# Fitting an antibody to a putative pre-16S rRNA nuclease

This site on a putative pre-16S rRNA nuclease from Planctomycetota mixes charged side chains with nonpolar patches across helices, strands and loops. A binder must cover the greasy parts while compensating polar groups for the water they lose. All structures and binding effects here are computed predictions, not laboratory observations.

Target: MRFLAVDFGEKRTGLAVCDEKETMAFPLTVLEGQGGLANRIAKIAKEEQAQGFVMGLPLNMDGTEGDRAARVRHFTEKLSQVTDLPVFFHDERLSSFEAENKLAGHLTRKKKKKHLDAVAAAGILESFLQKRREMPED

Starting antibody Fv: VH: QITLKESGPTLVKPTQTLTLTCTVSGFSLKTYSINWIRQPPGKALEWLGVIKFRGRKRYNAAFMSRLTITKDNSKNQVVLTMNNMDPVDTATYYCARGYNLSIGYSFAYWGQGTLVTVSS VL: DIQMTQSPSSLSASVGDRVTITCKASQDISQYLAWYQQKPGKAPKLLIYDASWRKTGVPDRFSGSGYGTDFTFTISSLQPEDIATYFCQQGDRLPLTFGQGTKLEIK

Predicted starting complex, target first:
Amino acid sequence: MRFLAVDFGEKRTGLAVCDEKETMAFPLTVLEGQGGLANRIAKIAKEEQAQGFVMGLPLNMDGTEGDRAARVRHFTEKLSQVTDLPVFFHDERLSSFEAENKLAGHLTRKKKKKHLDAVAAAGILESFLQKRREMPED
Amino acid sequence: QITLKESGPTLVKPTQTLTLTCTVSGFSLKTYSINWIRQPPGKALEWLGVIKFRGRKRYNAAFMSRLTITKDNSKNQVVLTMNNMDPVDTATYYCARGYNLSIGYSFAYWGQGTLVTVSS
Amino acid sequence: DIQMTQSPSSLSASVGDRVTITCKASQDISQYLAWYQQKPGKAPKLLIYDASWRKTGVPDRFSGSGYGTDFTFTISSLQPEDIATYFCQQGDRLPLTFGQGTKLEIK
């Protein structure tokens, strides 16, 4: 399945995509602001032929949901009004560090900041894909 | 609009094989799993099994020996086959799809259900 | 398999009353509990998913709470159209399992 990963943020939202065989995650782009964000993401999902979303979910340390998780869920509700693609929530706590390290050596400071949001989305997606390889239908 | 509809016989005799078809509209079987759930009259719902969007099947162990779920993505159809029907299998049979906002398994879209009576 | 036990099995209440139904899982299911409404001869209707989230279009008088094994469903002000059977379902792991339901009647 080709996934579009979303690292939702109030200022910037990072996007990443994987191949249909789920072998690797790639940073895609960063969307600035929240104006029409759901429609913009839905358009990109269609252009990329995505078949589902991976939403990063920022859980509390005890695994419960707090205010940040609620904001992601509220945004996802807006997204569901413009697309019916399935949504897979994924725990953000363990995902972005290694993906960021692979990219970090080659970017200017300004490009690093913009790319970091897309790299964070790719980290979320790579972590999600790893979990699926270990438990491939659930 | 997302719809599911069960079709097939409403009366089967003991030992016969039940075949039900779930026809879906408004979404792709390539992206959503379909579950079969039944409800005996006056009793709780029982989950029978699922065919996942990539084709893998998972069955409730209580029914596994006589249950087969198949699909045809191009026809928007999912088929339940249940062998060796018995009067205790009398129930309303539903197909259902998950809710795209839910993390846990939950079913936002149900067919209207079809009552299957198993009697002589 | 995870057993779901609902309480009470039936209840009678007046329009405007606050109604509370509980559901207990035999094992920890985190927040992965759904609540359904079912009227006679109809398919179940999803009201609450992931313990506390209302499905789109469900009235605000319906709410849910809980984590782990103990869950609560509440109707804050009972309406005549809320006459139905209500039941919980654990969505944490297969096989999916359902509570036996609570019949709700109006006095």
């Amino acid at each position: 399945m080709r996934f579009l990963a979303v690292d939702f943020g109030e200022k910037r939202t990072g996007l990443a995509v994987c191949d249909e065989k789920e072998t690797m995650a790639f940073p895609l782009t960063v969307l600035e602001g929240q104006g029409g964000l759901a429609n913009r993401i839905a358009k990109i999902a269609k252009e990329e032929q995505a078949q589902g979303f991976v939403m990063g979910l920022p859980l509390n340390m005890d695994g419960t949901e707090g205010d940040r998780a609620a904001r992601v869920r509220h945004f996802t509700e807006k997204l569901s009004q413009v697309t019916d693609l399935p949504v897979f929530f994924h725990d953000e706590r363990l995902s972005s560090f290694e993906a960021e390290n692979k990219l970090a050596g080659h970017l200017t400071r300004k490009k690093k900041k913009k790319h970091l949001d897309a790299v964070a989305a790719a980290g979320i997606l790579e972590s999600f894909l790893q979990k699926r390889r270990e438990m491939p239908e659930d | 609009q997302i719809t599911l509809k069960e079709s097939g016989p409403t009366l089967v005799k003991p030992t016969q094989t039940l075949t039900l078809t779930c026809t879906v509209s408004g979404f792709s079987l390539k992206t959503y799993s379909i579950n079969w759930i039944r409800q005996p009259p006056g009793k709780a719902l029982e989950w029978l099994g699922v065919i996942k969007f990539r084709g893998r099947k998972r069955y409730n162990a209580a029914f596994m020996s006589r249950l087969t779920i198949t699909k045809d993505n191009s026809k928007n159809q999912v088929v339940l086959t249940m062998n060796n029907m018995d009067p205790v299998d009398t129930a309303t049979y539903y197909c259902a799809r998950g809710y795209n906002l839910s993390i846990g398994y939950s079913f936002a879209y149900w067919g209207q259900g079809t009552l299957v009576t198993v009697s002589s | 398999d995870i057993q779901m036990t609902q309480s009470p099995s039936s209840l009678s209440a007046s329009v405007g009353d606050r109604v509370t139904i509980t559901c207990k899982a035999s094992q920890d299911i985190s927040q992965y509990l759904a609540w359904y409404q079912q009227k006679p001869g109809k398919a179940p209707k999803l009201l609450i998913y992931d313990a506390s989230w209302r499905k789109t279009g469900v009235p605000d008088r319906f709410s849910g709470s809980g984590y782990g094994t103990d869950f609560t469903f509440t109707i804050s002000s009972l309406q005549p159209e809320d006459i139905a059977t209500y039941f919980c379902q654990q969505g944490d792991r297969l096989p999916l399992t359902f509570g036996q339901g609570t019949k709700l009647e109006i006095k």

Residues are numbered sequentially along each chain. Each variant is built from and compared with the template, the best design so far.

## 1. Heavy-chain T31I, R54Y, L101Y; light-chain Q31N

Q: What happens when these replacements alter four loops together?

A: The modelled interaction gets much weaker. In the template, heavy-chain R54 forms a salt bridge with target E22, and heavy-chain L101 rests against target T76, E77 and S80. Lost charge or added bulk could matter, but the variant has no reliable pose to inspect.

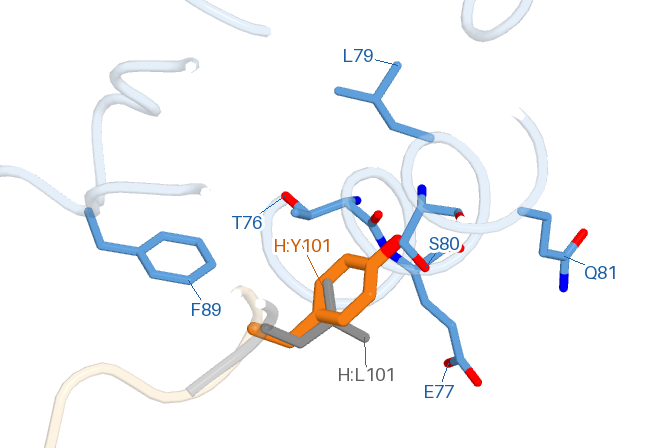
Heavy-chain L101Y, laid onto the template's pose near target T76, E77 and S80, with the old side chain gray, the new orange and target residues blue. Each close-up shows one of several predicted models, with close polar atoms joined by dashes; only those that persist from model to model count as bonds in the text.

## 2. Heavy-chain R56S; light-chain W53Y

Q: How do these smaller side chains fare?

A: They greatly weaken the modelled interaction, leaving the antibody's placement uncertain. Heavy-chain R56 originally touches target E137, while light-chain W53 covers target A70, R73 and H74. Tyrosine may cover that helix less well, though either replacement could be responsible.

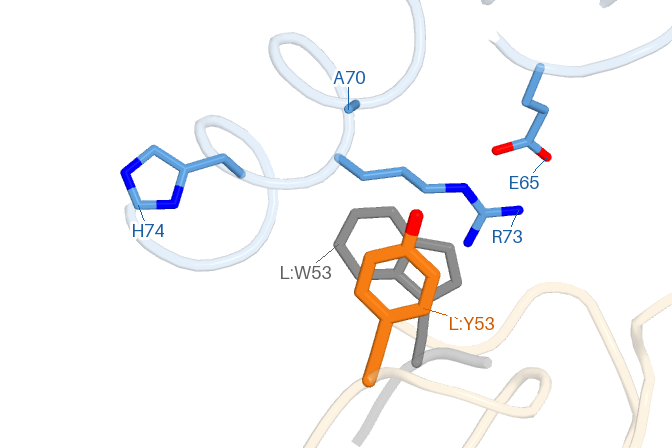
Light-chain W53Y beside target A70, R73 and H74.

## 3. Heavy-chain K52V, R54K, Y105K; light-chain W53L

Q: What follows from redistributing charge and removing aromatic rings?

A: A much weaker modelled interaction, with no dependable pose. Valine cannot reproduce the salt bridge from heavy-chain K52 to target D138, and leucine offers less surface than light-chain W53, but the individual effects are inseparable.

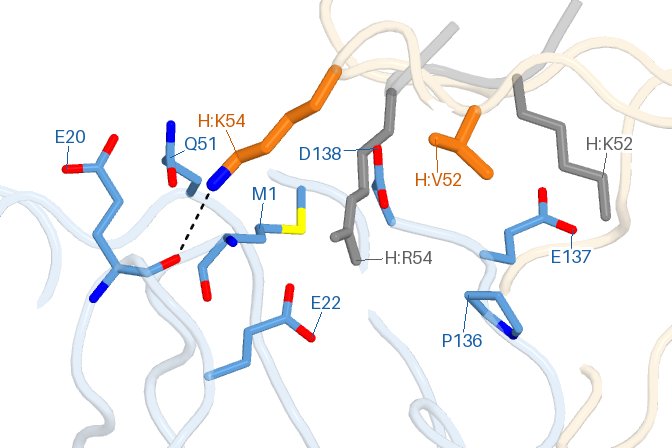
Heavy-chain R54K and K52V near target E22, E137 and D138.

## 4. Heavy-chain F53L

Q: Does trading a ring for a branched side chain in CDR-H2 matter?

A: Yes, the modelled interaction gets stronger, and F53L joins the template. Leucine keeps phenylalanine's contact with target M1 and also reaches D138. Meanwhile, heavy-chain K52 loses its hydrogen bond and packing with target E137 and its salt bridge to D138. A better local fit may outweigh those losses.

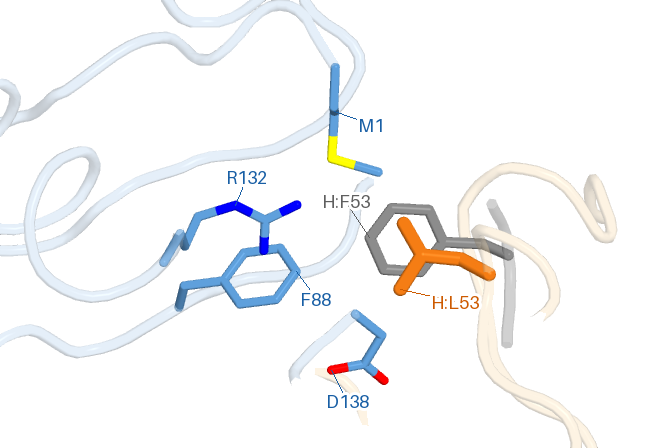
Heavy-chain F53L with target M1 and D138.

## 5. Heavy-chain T31Y, I103T, Y105W; light-chain W53F

Q: How does the new template respond to this combination?

A: Its modelled interaction becomes far weaker. Heavy-chain I103 lies against target R73 and F89 in the template; threonine reduces its nonpolar surface, while light-chain W53F shrinks the ring against the target helix. Without a trustworthy pose, both remain only suspects.

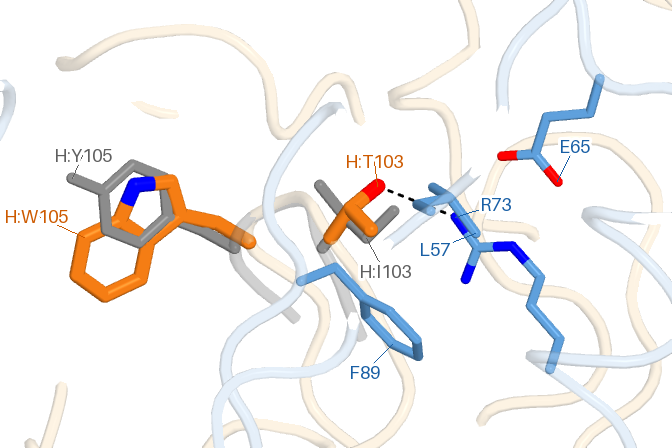
Heavy-chain I103T and Y105W with target L57, R73 and F89.

## 6. Heavy-chain Y32H, L101F

Q: What do histidine in CDR-H1 and phenylalanine in CDR-H3 do?

A: The modelled interaction weakens sharply, and no clear binding arrangement emerges. Beforehand, heavy-chain Y32 hydrogen-bonds to the target's D84 backbone and touches P86, while heavy-chain L101 meets target T76 and E77. Histidine might lack reach, or phenylalanine might crowd the helix.

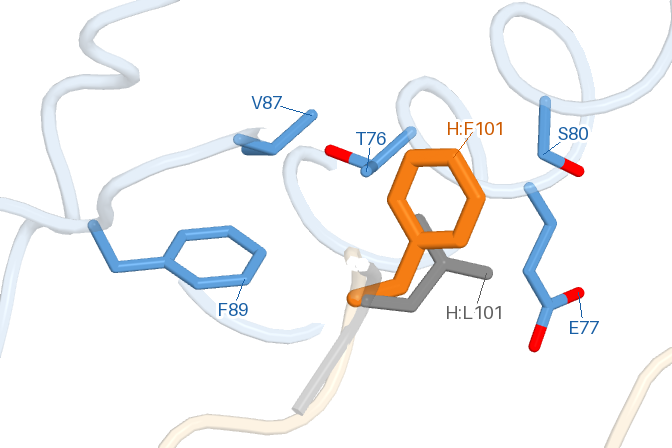
Heavy-chain L101F near target T76, E77 and S80.

## 7. Heavy-chain Y32H, L53Y; light-chain Q31K, W53Y

Q: What results from these paired replacements in each chain?

A: The modelled interaction is much weaker. Light-chain Q31 hydrogen-bonds to target E65 in the template, so lysine looks chemically reasonable. However, the other replacements all alter packing residues, and the variant's geometry is too uncertain to reveal a cause.

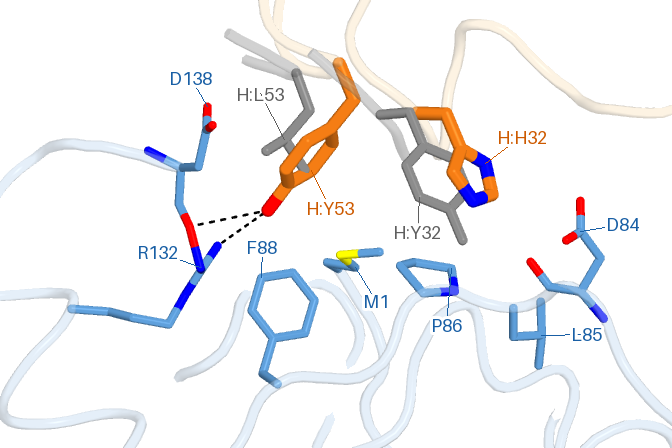
Heavy-chain L53Y and Y32H with target M1, D84, P86 and D138.

## 8. Heavy-chain T31L; light-chain D50V

Q: How does the site receive two more hydrophobic side chains?

A: The modelled interaction gets far weaker, with no settled pose. Heavy-chain T31 normally touches target M1 and P86, and light-chain D50 forms a salt bridge with target R73. Leaving that arginine without its partner is a plausible cause, although leucine may contribute.

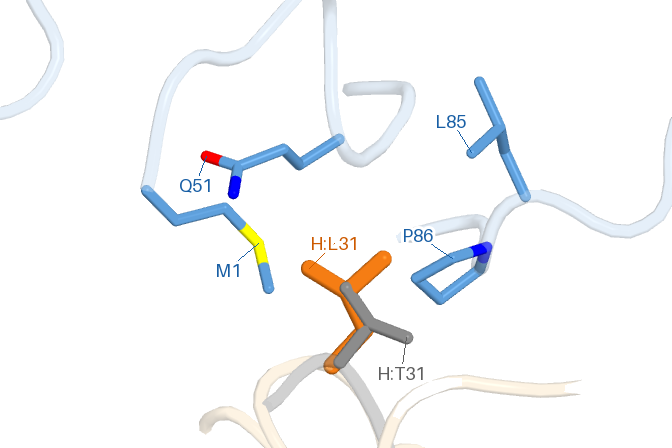
Heavy-chain T31L, laid onto the template's pose near target M1, Q51 and P86.

## 9. Heavy-chain T31Y, G98Q, Y105R; light-chain Q31N

Q: Where does this mixture of size and charge changes lead?

A: To a stronger modelled interaction, so all four replacements carry forward. Heavy-chain Y31 retains contact with target M1 and P86, adding packing and a hydrogen bond to Q51. Light-chain N31 preserves the hydrogen bond to target E65. Heavy-chain positions 98 and 105 make no lasting target contact before or after. Tyrosine offers the visible explanation, but its contribution is not isolated.

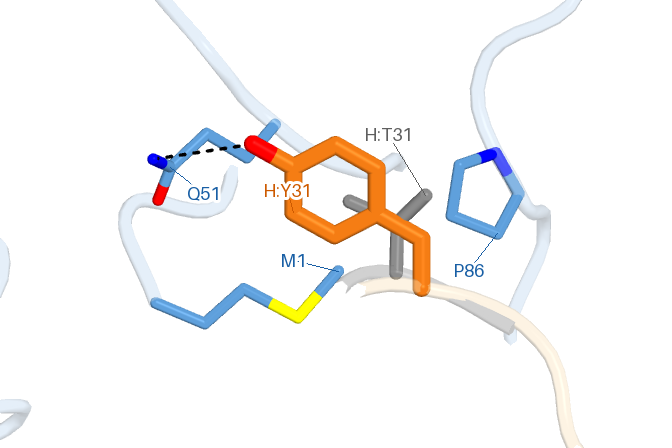
Heavy-chain T31Y beside target M1, Q51 and P86.

## 10. Heavy-chain Y32R

Q: What changes when arginine replaces this CDR-H1 tyrosine?

A: The modelled interaction stays about the same, and the template stands. Arginine also hydrogen-bonds to the target's D84 backbone and touches P86, suggesting that another long donor can serve here. Heavy-chain N100 gains contacts with target V87 without evident benefit.

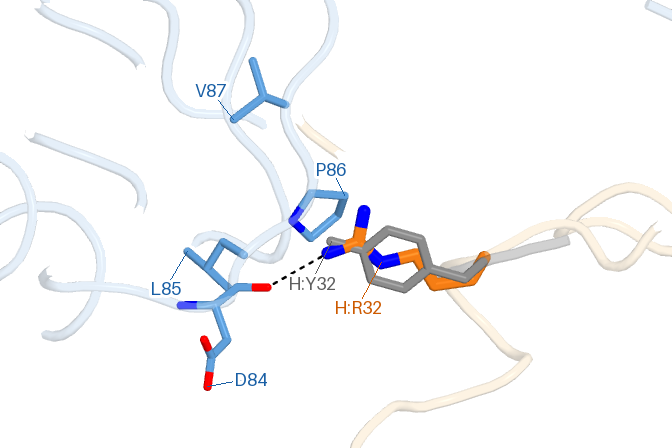
Heavy-chain Y32R near target D84, P86 and V87.

## 11. Heavy-chain R56K, I103T

Q: One replacement preserves charge and the other branching, so what is the net effect?

A: The modelled interaction gets much weaker. Heavy-chain K56 touches target E137 as arginine does. Heavy-chain T103 still meets target F89, but exchanges packing against R73 for a hydrogen bond. That bond may be poor compensation for nonpolar coverage, though R56K cannot be excluded.

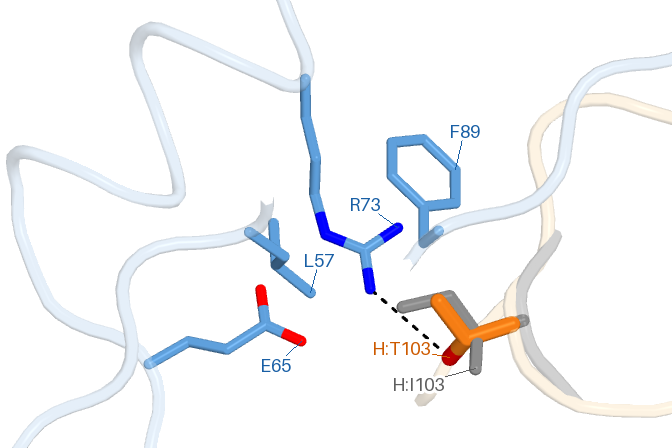
Heavy-chain I103T among target L57, R73 and F89.

## 12. Heavy-chain Y31T; light-chain T56N

Q: What if threonine returns to CDR-H1 while asparagine enters CDR-L2?

A: Little changes in the modelled interaction, and neither is kept. Heavy-chain T31 only grazes target M1, Q51 and P86, and the light-chain position 56 hydrogen bond moves from target E77 to S80. New hydrogen bonds from heavy-chain N100 to the target's L85 and V87 backbone may compensate, or tyrosine may matter less than its contacts suggest.

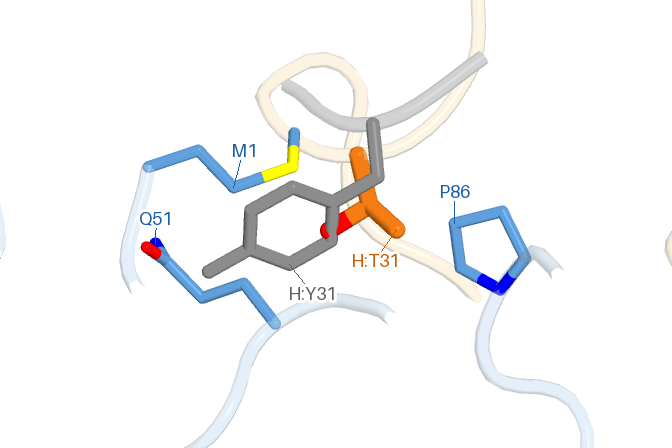
Heavy-chain Y31T with target M1, Q51 and P86.

## 13. Heavy-chain R58K, N100V

Q: Does altering two marginal contacts make a difference?

A: The modelled interaction holds roughly level, so the template remains. Heavy-chain position 58 loses its faint contact with target E137. Heavy-chain V100 settles against target P86 and V87, whereas asparagine only brushes S80 and V87. Extra packing need not bring a net gain.

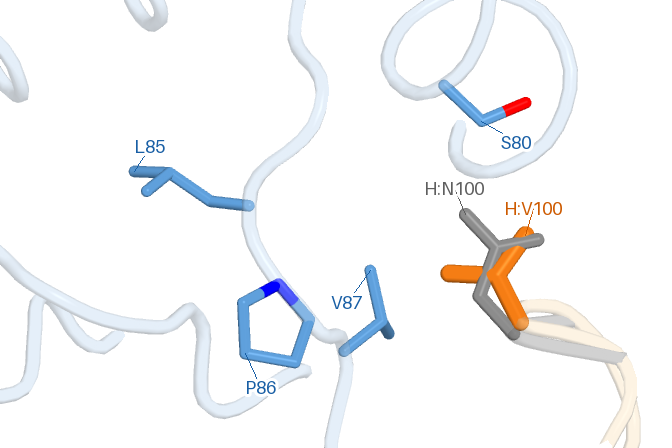
Heavy-chain N100V near target S80, P86 and V87.

## 14. Light-chain D92S

Q: What does removing a negative charge from CDR-L3 do?

A: It leaves the modelled interaction essentially unchanged and is not adopted. Neither side chain steadily contacts the target, which probably explains the tolerance. Heavy-chain N100 again gains contacts with target V87.

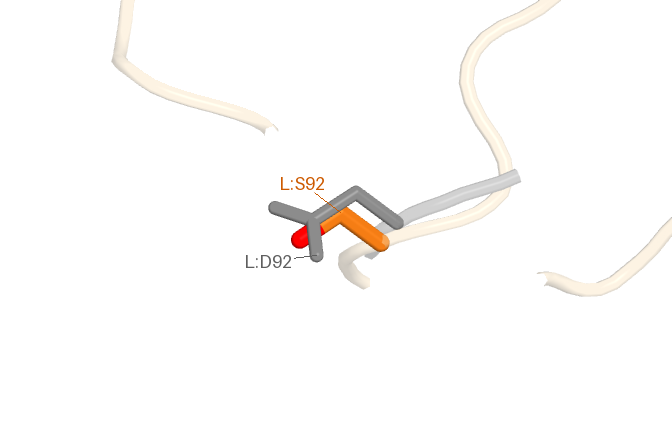
Light-chain D92S, with no target residue close enough to draw.

## 15. Heavy-chain Y32R, A108D

Q: How does Y32R fare alongside an aspartate in CDR-H3?

A: The modelled interaction gets much stronger, and both replacements are kept. Heavy-chain R32 retains the hydrogen bond to the target's D84 backbone but leaves P86, which heavy-chain L53 now touches. Heavy-chain Y31 shifts from target M1 and Q51 to D84 and L85. Since Y32R alone makes little difference, A108D appears to matter, by itself or with arginine. Neither alanine nor aspartate there steadily contacts the target, so an indirect effect on loop shape is possible but unproven.

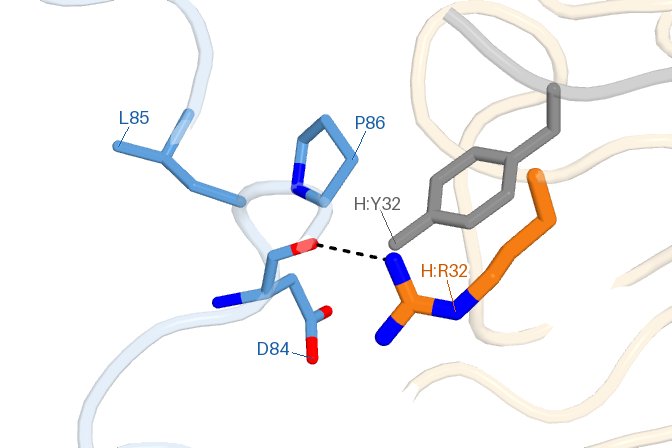
Heavy-chain Y32R beside target D84, L85 and P86.

## What this target wants

Variant 15 is the best overall, with a far stronger modelled interaction than the starting design. It carries heavy-chain T31Y, Y32R, F53L, G98Q, Y105R and A108D, plus light-chain Q31N.

Final design: VH: QITLKESGPTLVKPTQTLTLTCTVSGFSLKYRSINWIRQPPGKALEWLGVIKLRGRKRYNAAFMSRLTITKDNSKNQVVLTMNNMDPVDTATYYCARQYNLSIGRSFDYWGQGTLVTVSS VL: DIQMTQSPSSLSASVGDRVTITCKASQDISNYLAWYQQKPGKAPKLLIYDASWRKTGVPDRFSGSGYGTDFTFTISSLQPEDIATYFCQQGDRLPLTFGQGTKLEIK

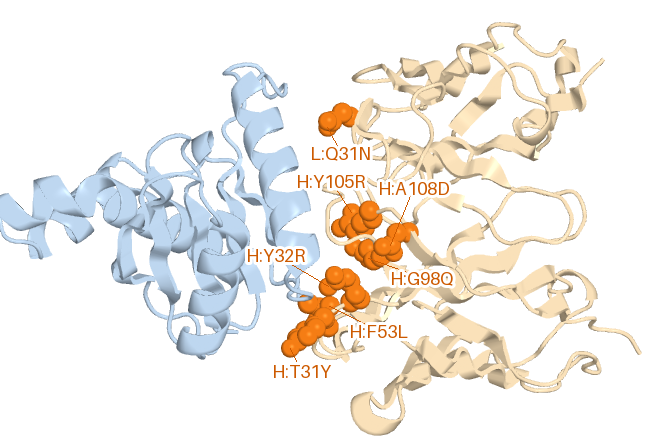
The final complex, with the target pale blue, the binder pale orange and side chains that differ from the start as orange spheres.

The predictions favor aliphatic side chains in CDR-H3: heavy-chain L101 against target T76, E77 and S80, and heavy-chain I103 against target L57, R73 and F89. Around target R73, they also favor retaining the acidic light-chain D50 and the broad ring of light-chain W53. Every variant altering one of these four positions has a much weaker modelled interaction, although each includes other replacements.

Along target D84 to P86, the favored arrangement combines packing by heavy-chain Y31 and L53 with a long hydrogen-bond donor at heavy-chain 32, best as arginine accompanied by heavy-chain D108. Neutral polar side chains at light-chain 31 and 56 suit target E65 and E77.

The predictions argue against shrinking the nonpolar cover around target R73, removing its acidic partner, or assuming that a new hydrogen bond repays lost packing.